Scientist: The target is an FeS cluster biogenesis domain-containing protein from Bacillaceae, and the binder is a 79-residue minibinder.

Target sequence: MQIQITVTETAMKQFENLEAKYPNHLRFLQYEMGGCGLPLDGVLRVKLIKSSIGYEEMQTNWKPLFINKASLAFVDDNITIDFFEGFQIKSSNQTYSHNIPLEVEE

Starting binder sequence: SLLARFLQALANNESAETIDKIKQEVQEEVKEMGDPRAVKSYVKQLRTFRRSHPLKSEDAVSLYRDLLMFIVERFAQLN

Predicted starting complex, target first:
């Protein structure tokens, strides 16, 4: 299932800066639900990962990225990936992450 | 709909046994759904309900989470 992903210029620049350090890594999105107990919502995290195996490739207005298939169940059909002091991901209806760091798989 | 009955049972604070029985009926319905967009709509309905309805017991929370994760897993299978 494809969704529309818009990457802003500020987010593009941040990805480029970080990917220069990790040239063989892939851009990846994963929705992480809170632990047991009662978290209200999960967080859509931005990661650099080593392998695309088992993940779905998504087109964007810029470069493609990968997503965990189950994560698409939680995500609206149109999302924007932005950067201001940290990554921000949102749609017209909700915010999936606010000021989160990029995680790098070792 | 079966999903609406599940959500109404949660909102009315019905017994865990009653909610679980309805949950199982929804799970059987979802197993037969072949359209990932329809399955995703169920996820959206569960999340919309959760944002406006605090659940009052640990049993209700557990039953809600069990159903949500079952539906998400079905979505991933279809996708």
């Amino acid at each position: 299932m494809q969704i529309q992903i818009t990457v802003t210029e500020t987010a593009m620049k941040q990805f480029e800066n970080l990917e220069a350090k990790y040239p063989n890594h892939l851009r990846f999105l994963q929705y992480e639900m809170g632990g047991c107990g009662l978290p209200l919502d999960g967080v859509l995290r931005v990661k650099l990962i080593k392998s695309s195996i088992g993940y779905e490739e998504m087109q964007t207005n810029w470069k493609p990225l990968f997503i965990n298939k189950a994560s698409l169940a939680f995500v609206d059909d149109n999302i924007t990936i932005d950067f201001f002091e940290g990554f921000q991901i949102k749609s017209s209806n909700q915010t999936y992450s606010h000021n989160i760091p990029l995680e790098v798989e070792e | 709909s079966l999903l609406a009955r599940f959500l109404q049972a949660l909102a009315n604070n019905e017994s865990a046994e009653t909610i679980d029985k309805i949950k199982q009926e929804v799970q059987e319905e979802v197993k037969e759904m072949g359209d990932p967009r329809a399955v995703k709509s169920y996820v959206k309905q569960l999340r919309t309900f959760r944002r406006s309805h605090p659940l009052k017991s640990e049993d209700a929370v557990s039953l809600y989470r069990d159903l949500l994760m079952f539906i998400v897993e079905r979505f991933a299978q279809l996708n």

Where is the site?

Colleague: Binder helices 3 and 4 face a target helix bearing A70, L72, A73 and F74, along with nearby M1, M33 and the acidic D76 and D77. All structures and binding effects here are a prediction model's presumably reasonable guesses, not measurements. Each design is built on and compared with the best so far, called the reference.

Scientist: Binder V72, in helix 4, rests against target A70, A73 and F74. What's the likely effect of V72I?

Colleague: Likely a large loss in binding. Isoleucine keeps only target F74, while binder V43 loses F74 and binder K44 loses its salt bridge to target D76. There seems to be no room for the extra carbon.

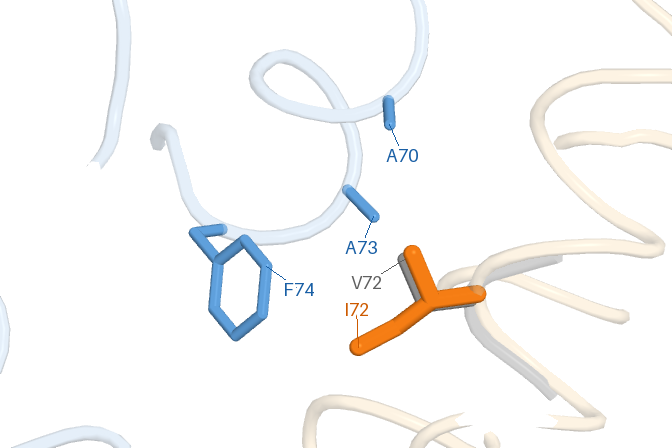
V72I with target A70, A73 and F74, showing the old side chain in gray, the new in orange and target residues in blue. Only one of the repeated predictions is pictured each time, with dashes for its possible hydrogen bonds; a bond that most other predictions lack is treated as absent in the text.

Scientist: Binder R65, in helix 4, grazes target G34 through G37. How does R65Y fare against the reference?

Colleague: About equally, by prediction, so the reference stands. Tyrosine only brushes target G37, suggesting a peripheral position.

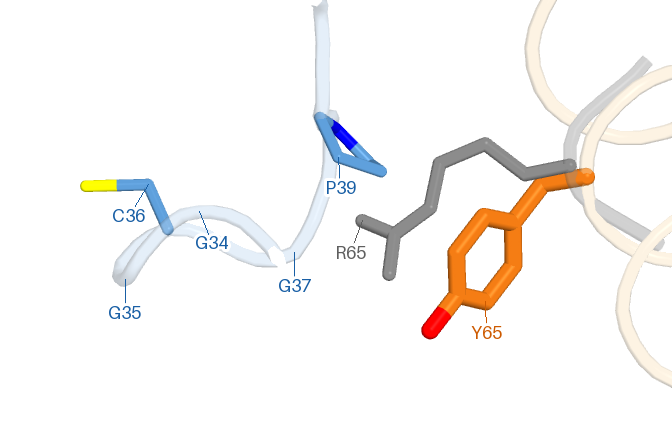
R65Y with target G34 through G37 and P39.

Scientist: Binder A76, in helix 4, sits against target A70. Would A76V disrupt binding?

Colleague: No, it enhances predicted binding and becomes the reference. Valine keeps target A70 and adds K69, probably because its methyl groups cover surface that alanine cannot reach.

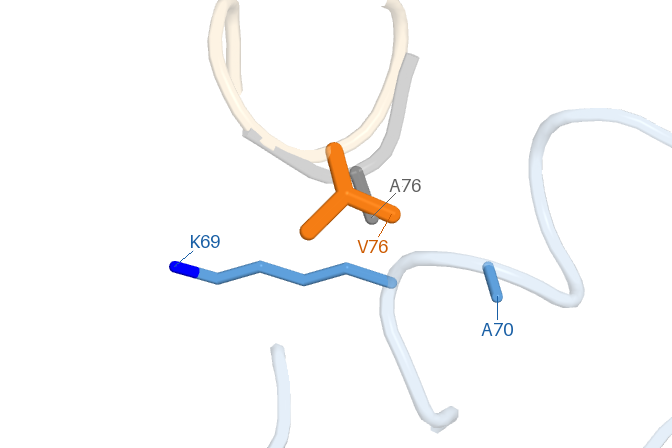
A76V with target K69 and A70.

Scientist: Binder D20, in helix 2, has no lasting contact with the target. What should D20N do?

Colleague: Likely nothing much, and it isn't kept. Asparagine doesn't engage the target either, which presumably makes the lost charge unimportant.

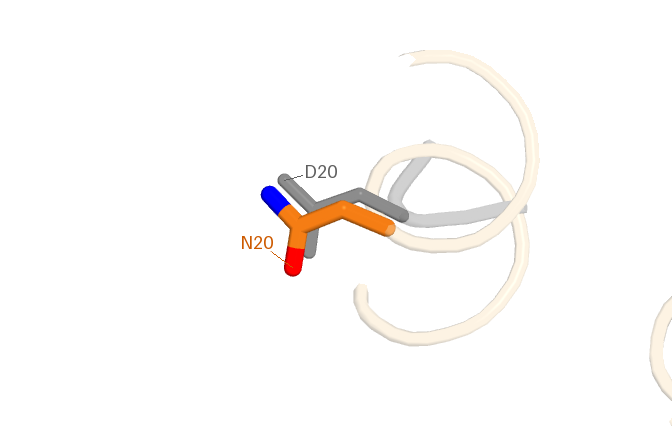
D20N, with no target residue near enough to draw.

Scientist: Binder R47, in helix 3, forms a salt bridge with target D41 and leans on F74. How does R47M compare?

Colleague: It's predicted to fare about equally, so arginine stays. Methionine still meets target F74, though both binder positions 47 and 51 lose their bridges to D41. Nonpolar packing may matter more here than charge.

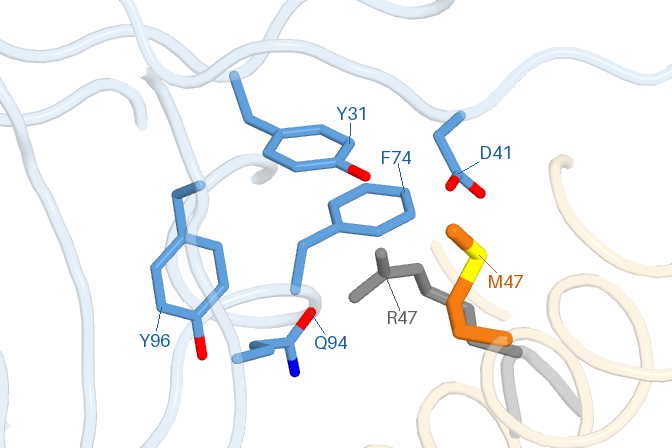
R47M with target Y31, D41, F74, Q94 and Y96.

Scientist: Binder R51, in helix 3, pairs with target D41 and hydrogen-bonds to Q94. Would R51L disrupt binding?

Colleague: No, modelled binding looks undisturbed, and the reference holds. Leucine merely skims target Q94, but binder V61, Y64 and R65 gain contact with target L40, perhaps offsetting the lost polar interactions.

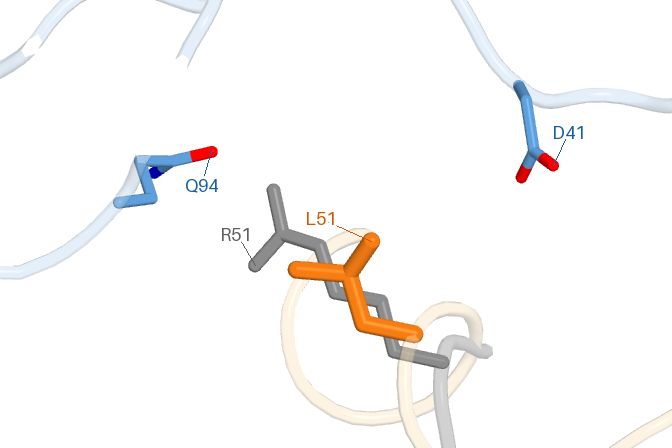
R51L with target D41 and Q94.

Scientist: Binder K44, in helix 3, bridges to target D76, and binder F75, in helix 4, covers target M1, L72 and A73. What's the likely effect of K44Y+F75Q?

Colleague: Likely a large loss in binding. The binder can't be placed reliably, so its new contacts are unknown. Losing the charge pair, the aromatic packing or both could be responsible.

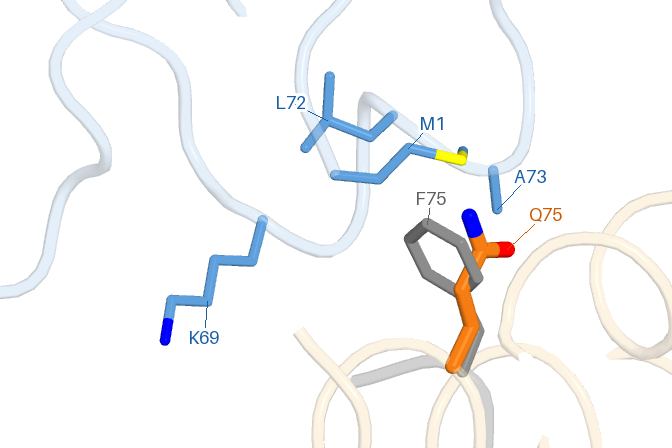
F75Q with target M1, K69, L72 and A73.

Scientist: Binder K40, in helix 3, hydrogen-bonds to the backbone of target L72 and V75, touches A73 and forms a salt bridge with D77. How does K40Y fare?

Colleague: Worse, in the prediction. Tyrosine contacts target M1 and A73 and keeps the V75 bond, but gives up L72 and D77, and other contacts shift. A hydroxyl probably can't replace an ammonium group that serves backbone carbonyls and an acid together.

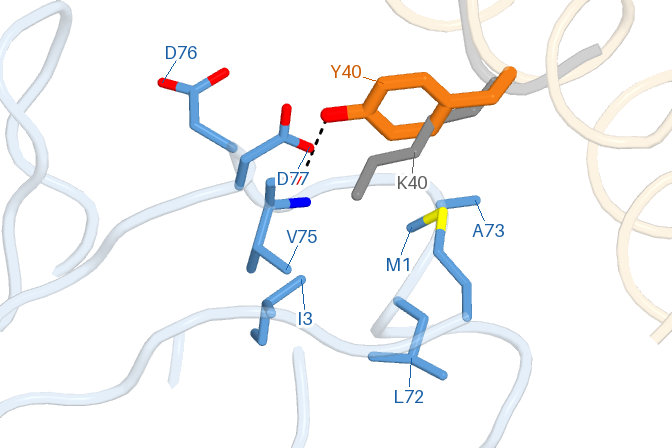
K40Y with target M1, L72, A73, V75 and D77.

Scientist: Binder V43, in helix 3, nestles against target A73 and F74. Would V43L disrupt binding?

Colleague: Yes, predicted binding suffers badly. Leucine keeps only target A73. Binder M69 reaches target M33, but binder K40 loses its packing, and binder K44 and R47 their salt bridges. The longer side chain may wedge the helix away.

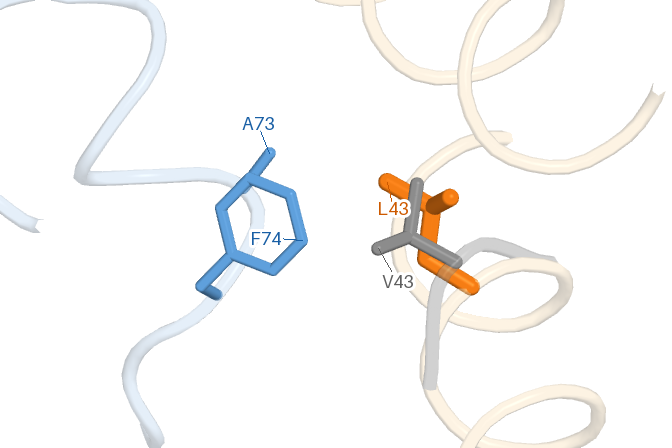
V43L with target A73 and F74.

Scientist: Binder R37, in helix 3, lies against target M1. What's expected from R37K?

Colleague: Likely no real change, so it isn't adopted. Lysine hardly reaches target M1, and binder R51 loses its bridge to target D41. Neither contact appears essential.

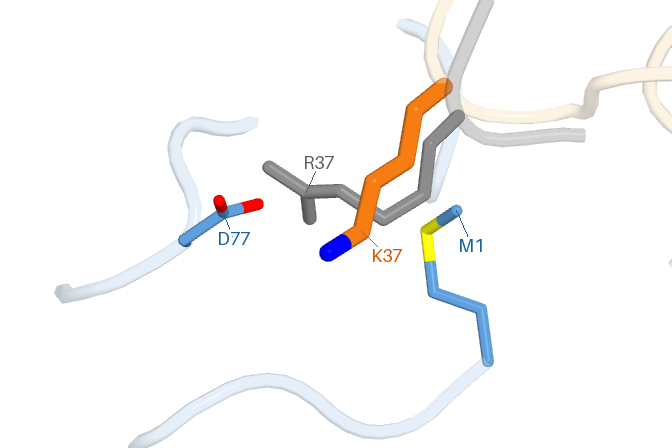
R37K with target M1 and D77.

Scientist: Binder N79, at the chain's end, hydrogen-bonds to the backbone of target M1. How does N79Q fare?

Colleague: It's predicted to fare better and becomes the reference. Glutamine keeps that bond, and binder K40 now also touches target M1. The added length may let the bond form while neighbors settle more comfortably.

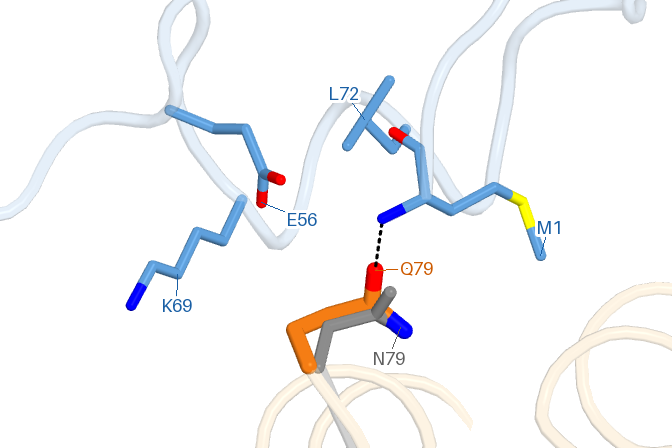
N79Q with target M1, E56, K69 and L72.

Scientist: Binder V61, in helix 4, just grazes target G37. Would V61I disrupt binding?

Colleague: No, computed binding is about the same, and valine stays. Isoleucine likewise only grazes target G37, so its extra carbon apparently finds nothing to cover.

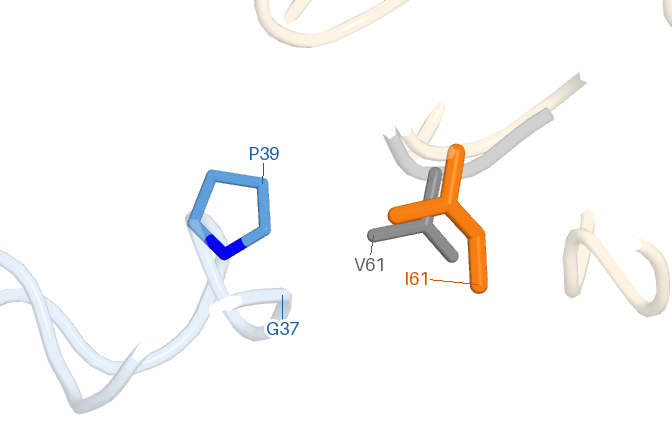
V61I with target G37 and P39.

Scientist: Binder P36, in helix 3, rests on target M1. What's the likely effect of P36A?

Colleague: Likely no real change, leaving the reference as it is. Alanine scarcely meets target M1, so the proline's contact probably contributes little.

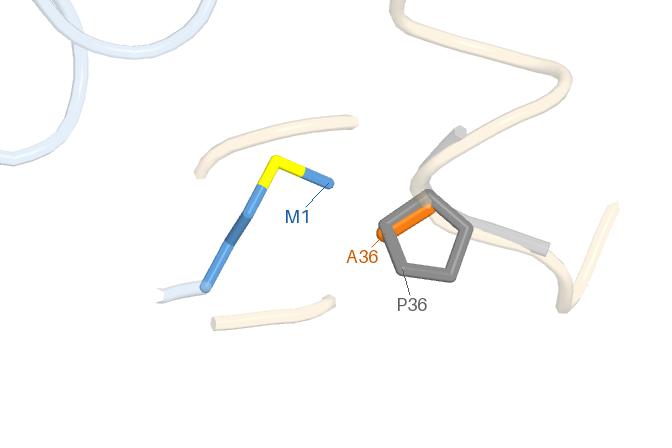
P36A with target M1.

Scientist: Binder R47 now hydrogen-bonds to target Y31 and the L40 backbone, besides meeting D41 and F74. Binder V76 touches target K69 and A70. How does R47A+V76M compare?

Colleague: It's expected to fare worse. Alanine retains only a faint touch on target F74, while methionine keeps valine's partners. Binder R51 also loses target D41, and binder V72 loses target A73. Since R47M is tolerated, lost packing on F74 is a plausible cause, but neither replacement is isolated.

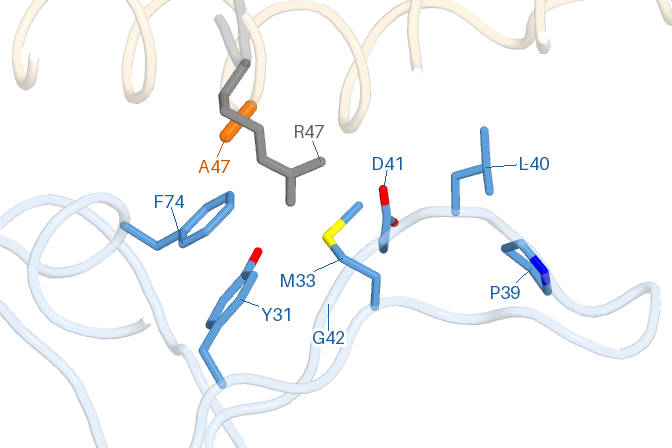
R47A with target Y31, L40, D41 and F74.

Scientist: Binder R51 engages target D41 and Q94, while binder R65 brushes target G37. Would R51K+R65S disrupt binding?

Colleague: No, predicted binding looks undisturbed, and the reference stays. Lysine keeps only the bond to target Q94, serine skims target P39, and binder V72 loses target A73. Both replaced positions again seem tolerant.

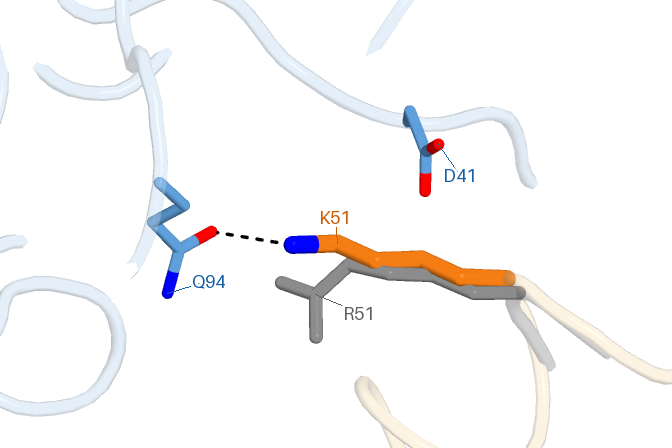
R51K with target D41 and Q94.

Scientist: Binder R50, in helix 3, lightly touches target P39 and L40, and binder V61 still grazes target G37. What's the likely effect of R50A+V61I?

Colleague: Likely a gain in binding, and both enter the reference. Alanine makes no lasting contact, but isoleucine now settles on target P39 and L40. Binder Y64 gains target L40 and binder Q79 gains target K69, though binder R51 loses its salt bridge. V61I alone changes little, so removing the arginine may let this target loop approach. Whether R50A would suffice alone is unknown.

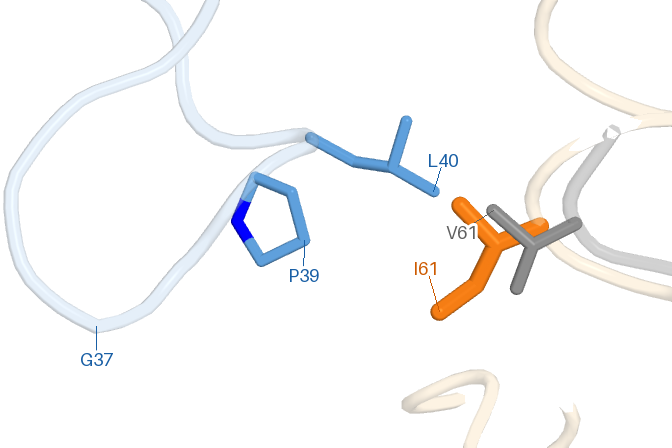
V61I with target G37, P39 and L40.

Scientist: With binder I61 against target P39 and L40, how does I61W fare?

Colleague: Worse, as modelled. Tryptophan contacts target L38 and P39 instead, and binder L68 loses target M33. The large ring probably displaces the loop.

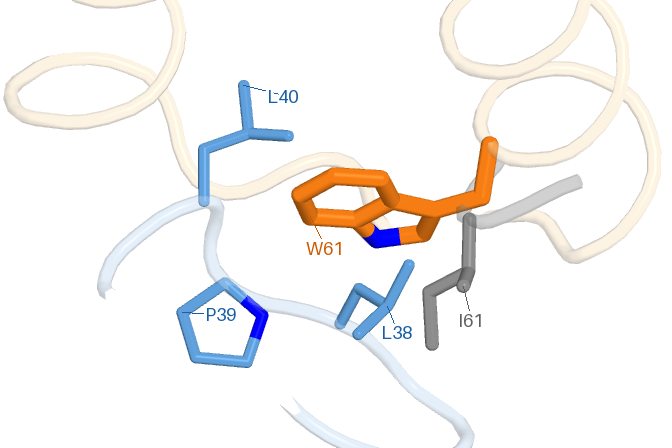
I61W with target L38, P39 and L40.

Scientist: In helix 4, binder L68 meets target M33 and F74, and binder F75 covers target M1, L72 and A73. Would L68I+F75L disrupt binding?

Colleague: Yes, a severe loss is predicted. Isoleucine moves to target P39, and leucine keeps only target A73. Hydrophobic packing seems to suffer at both positions, though their shares can't be separated.

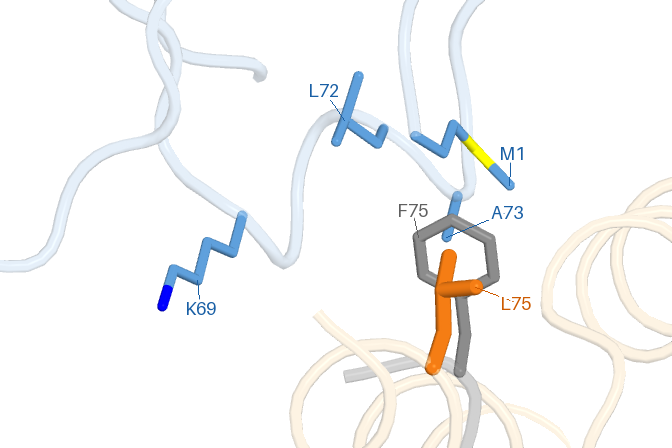
F75L with target M1, K69, L72 and A73.

Scientist: Binder L68 has those same partners, and binder V76 sits against target K69 and A70. What's expected from L68I+V76I?

Colleague: Likely a loss in binding. Both isoleucines keep those partners, while binder R47 trades its bond to the target L40 backbone for contacts with Y31, D41 and Q94. The contacts don't explain the loss, and either replacement could cause it.

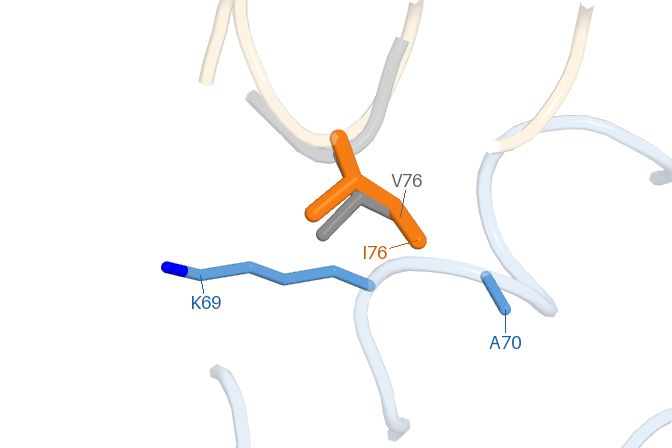
V76I with target K69 and A70.

Scientist: Which design is best overall?

Colleague: The one carrying R50A+V61I+A76V+N79Q. It's predicted to bind far better than the start, with a confidently modelled interface.

Its sequence: SLLARFLQALANNESAETIDKIKQEVQEEVKEMGDPRAVKSYVKQLRTFARSHPLKSEDAISLYRDLLMFIVERFVQLQ

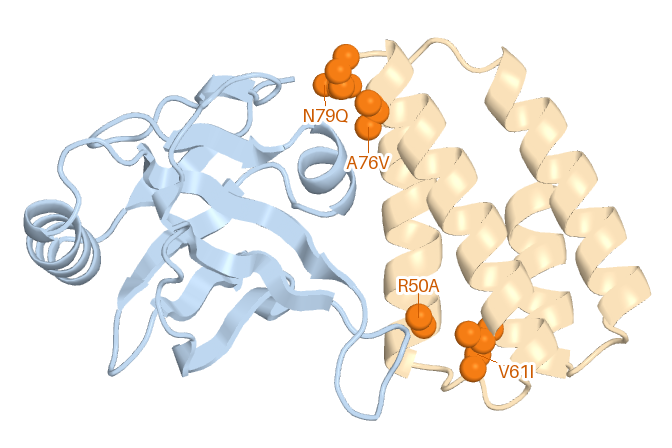
The final complex, with the target in pale blue, the binder in pale orange and side chains that differ from the start as orange spheres.

Scientist: So what does this target want from a binder?

Colleague: The predictions favor a closely fitted hydrophobic center around target A73 and F74. That means valine at binder positions 43 and 72, where even one more carbon is costly. Binder L68 and F75 also look worth keeping, although that evidence comes from paired replacements.

Beside this center, they favor binder K40 for the target backbone and D77, possibly binder K44 for target D76, and a side chain at 47 long enough to lie on target F74.

At the edges they favor modest extensions: valine at 76 against target K69 and A70, glutamine at 79 for the M1 backbone, and isoleucine at 61, together with alanine at 50, for the loop bearing target P39 and L40. Binder positions 20, 36, 37, 51 and 65 tolerate the replacements tried.

They argue against crowding the central valines, putting bulky aromatics at 40 or 61, and, less certainly, trimming away the packing at 47 or 75.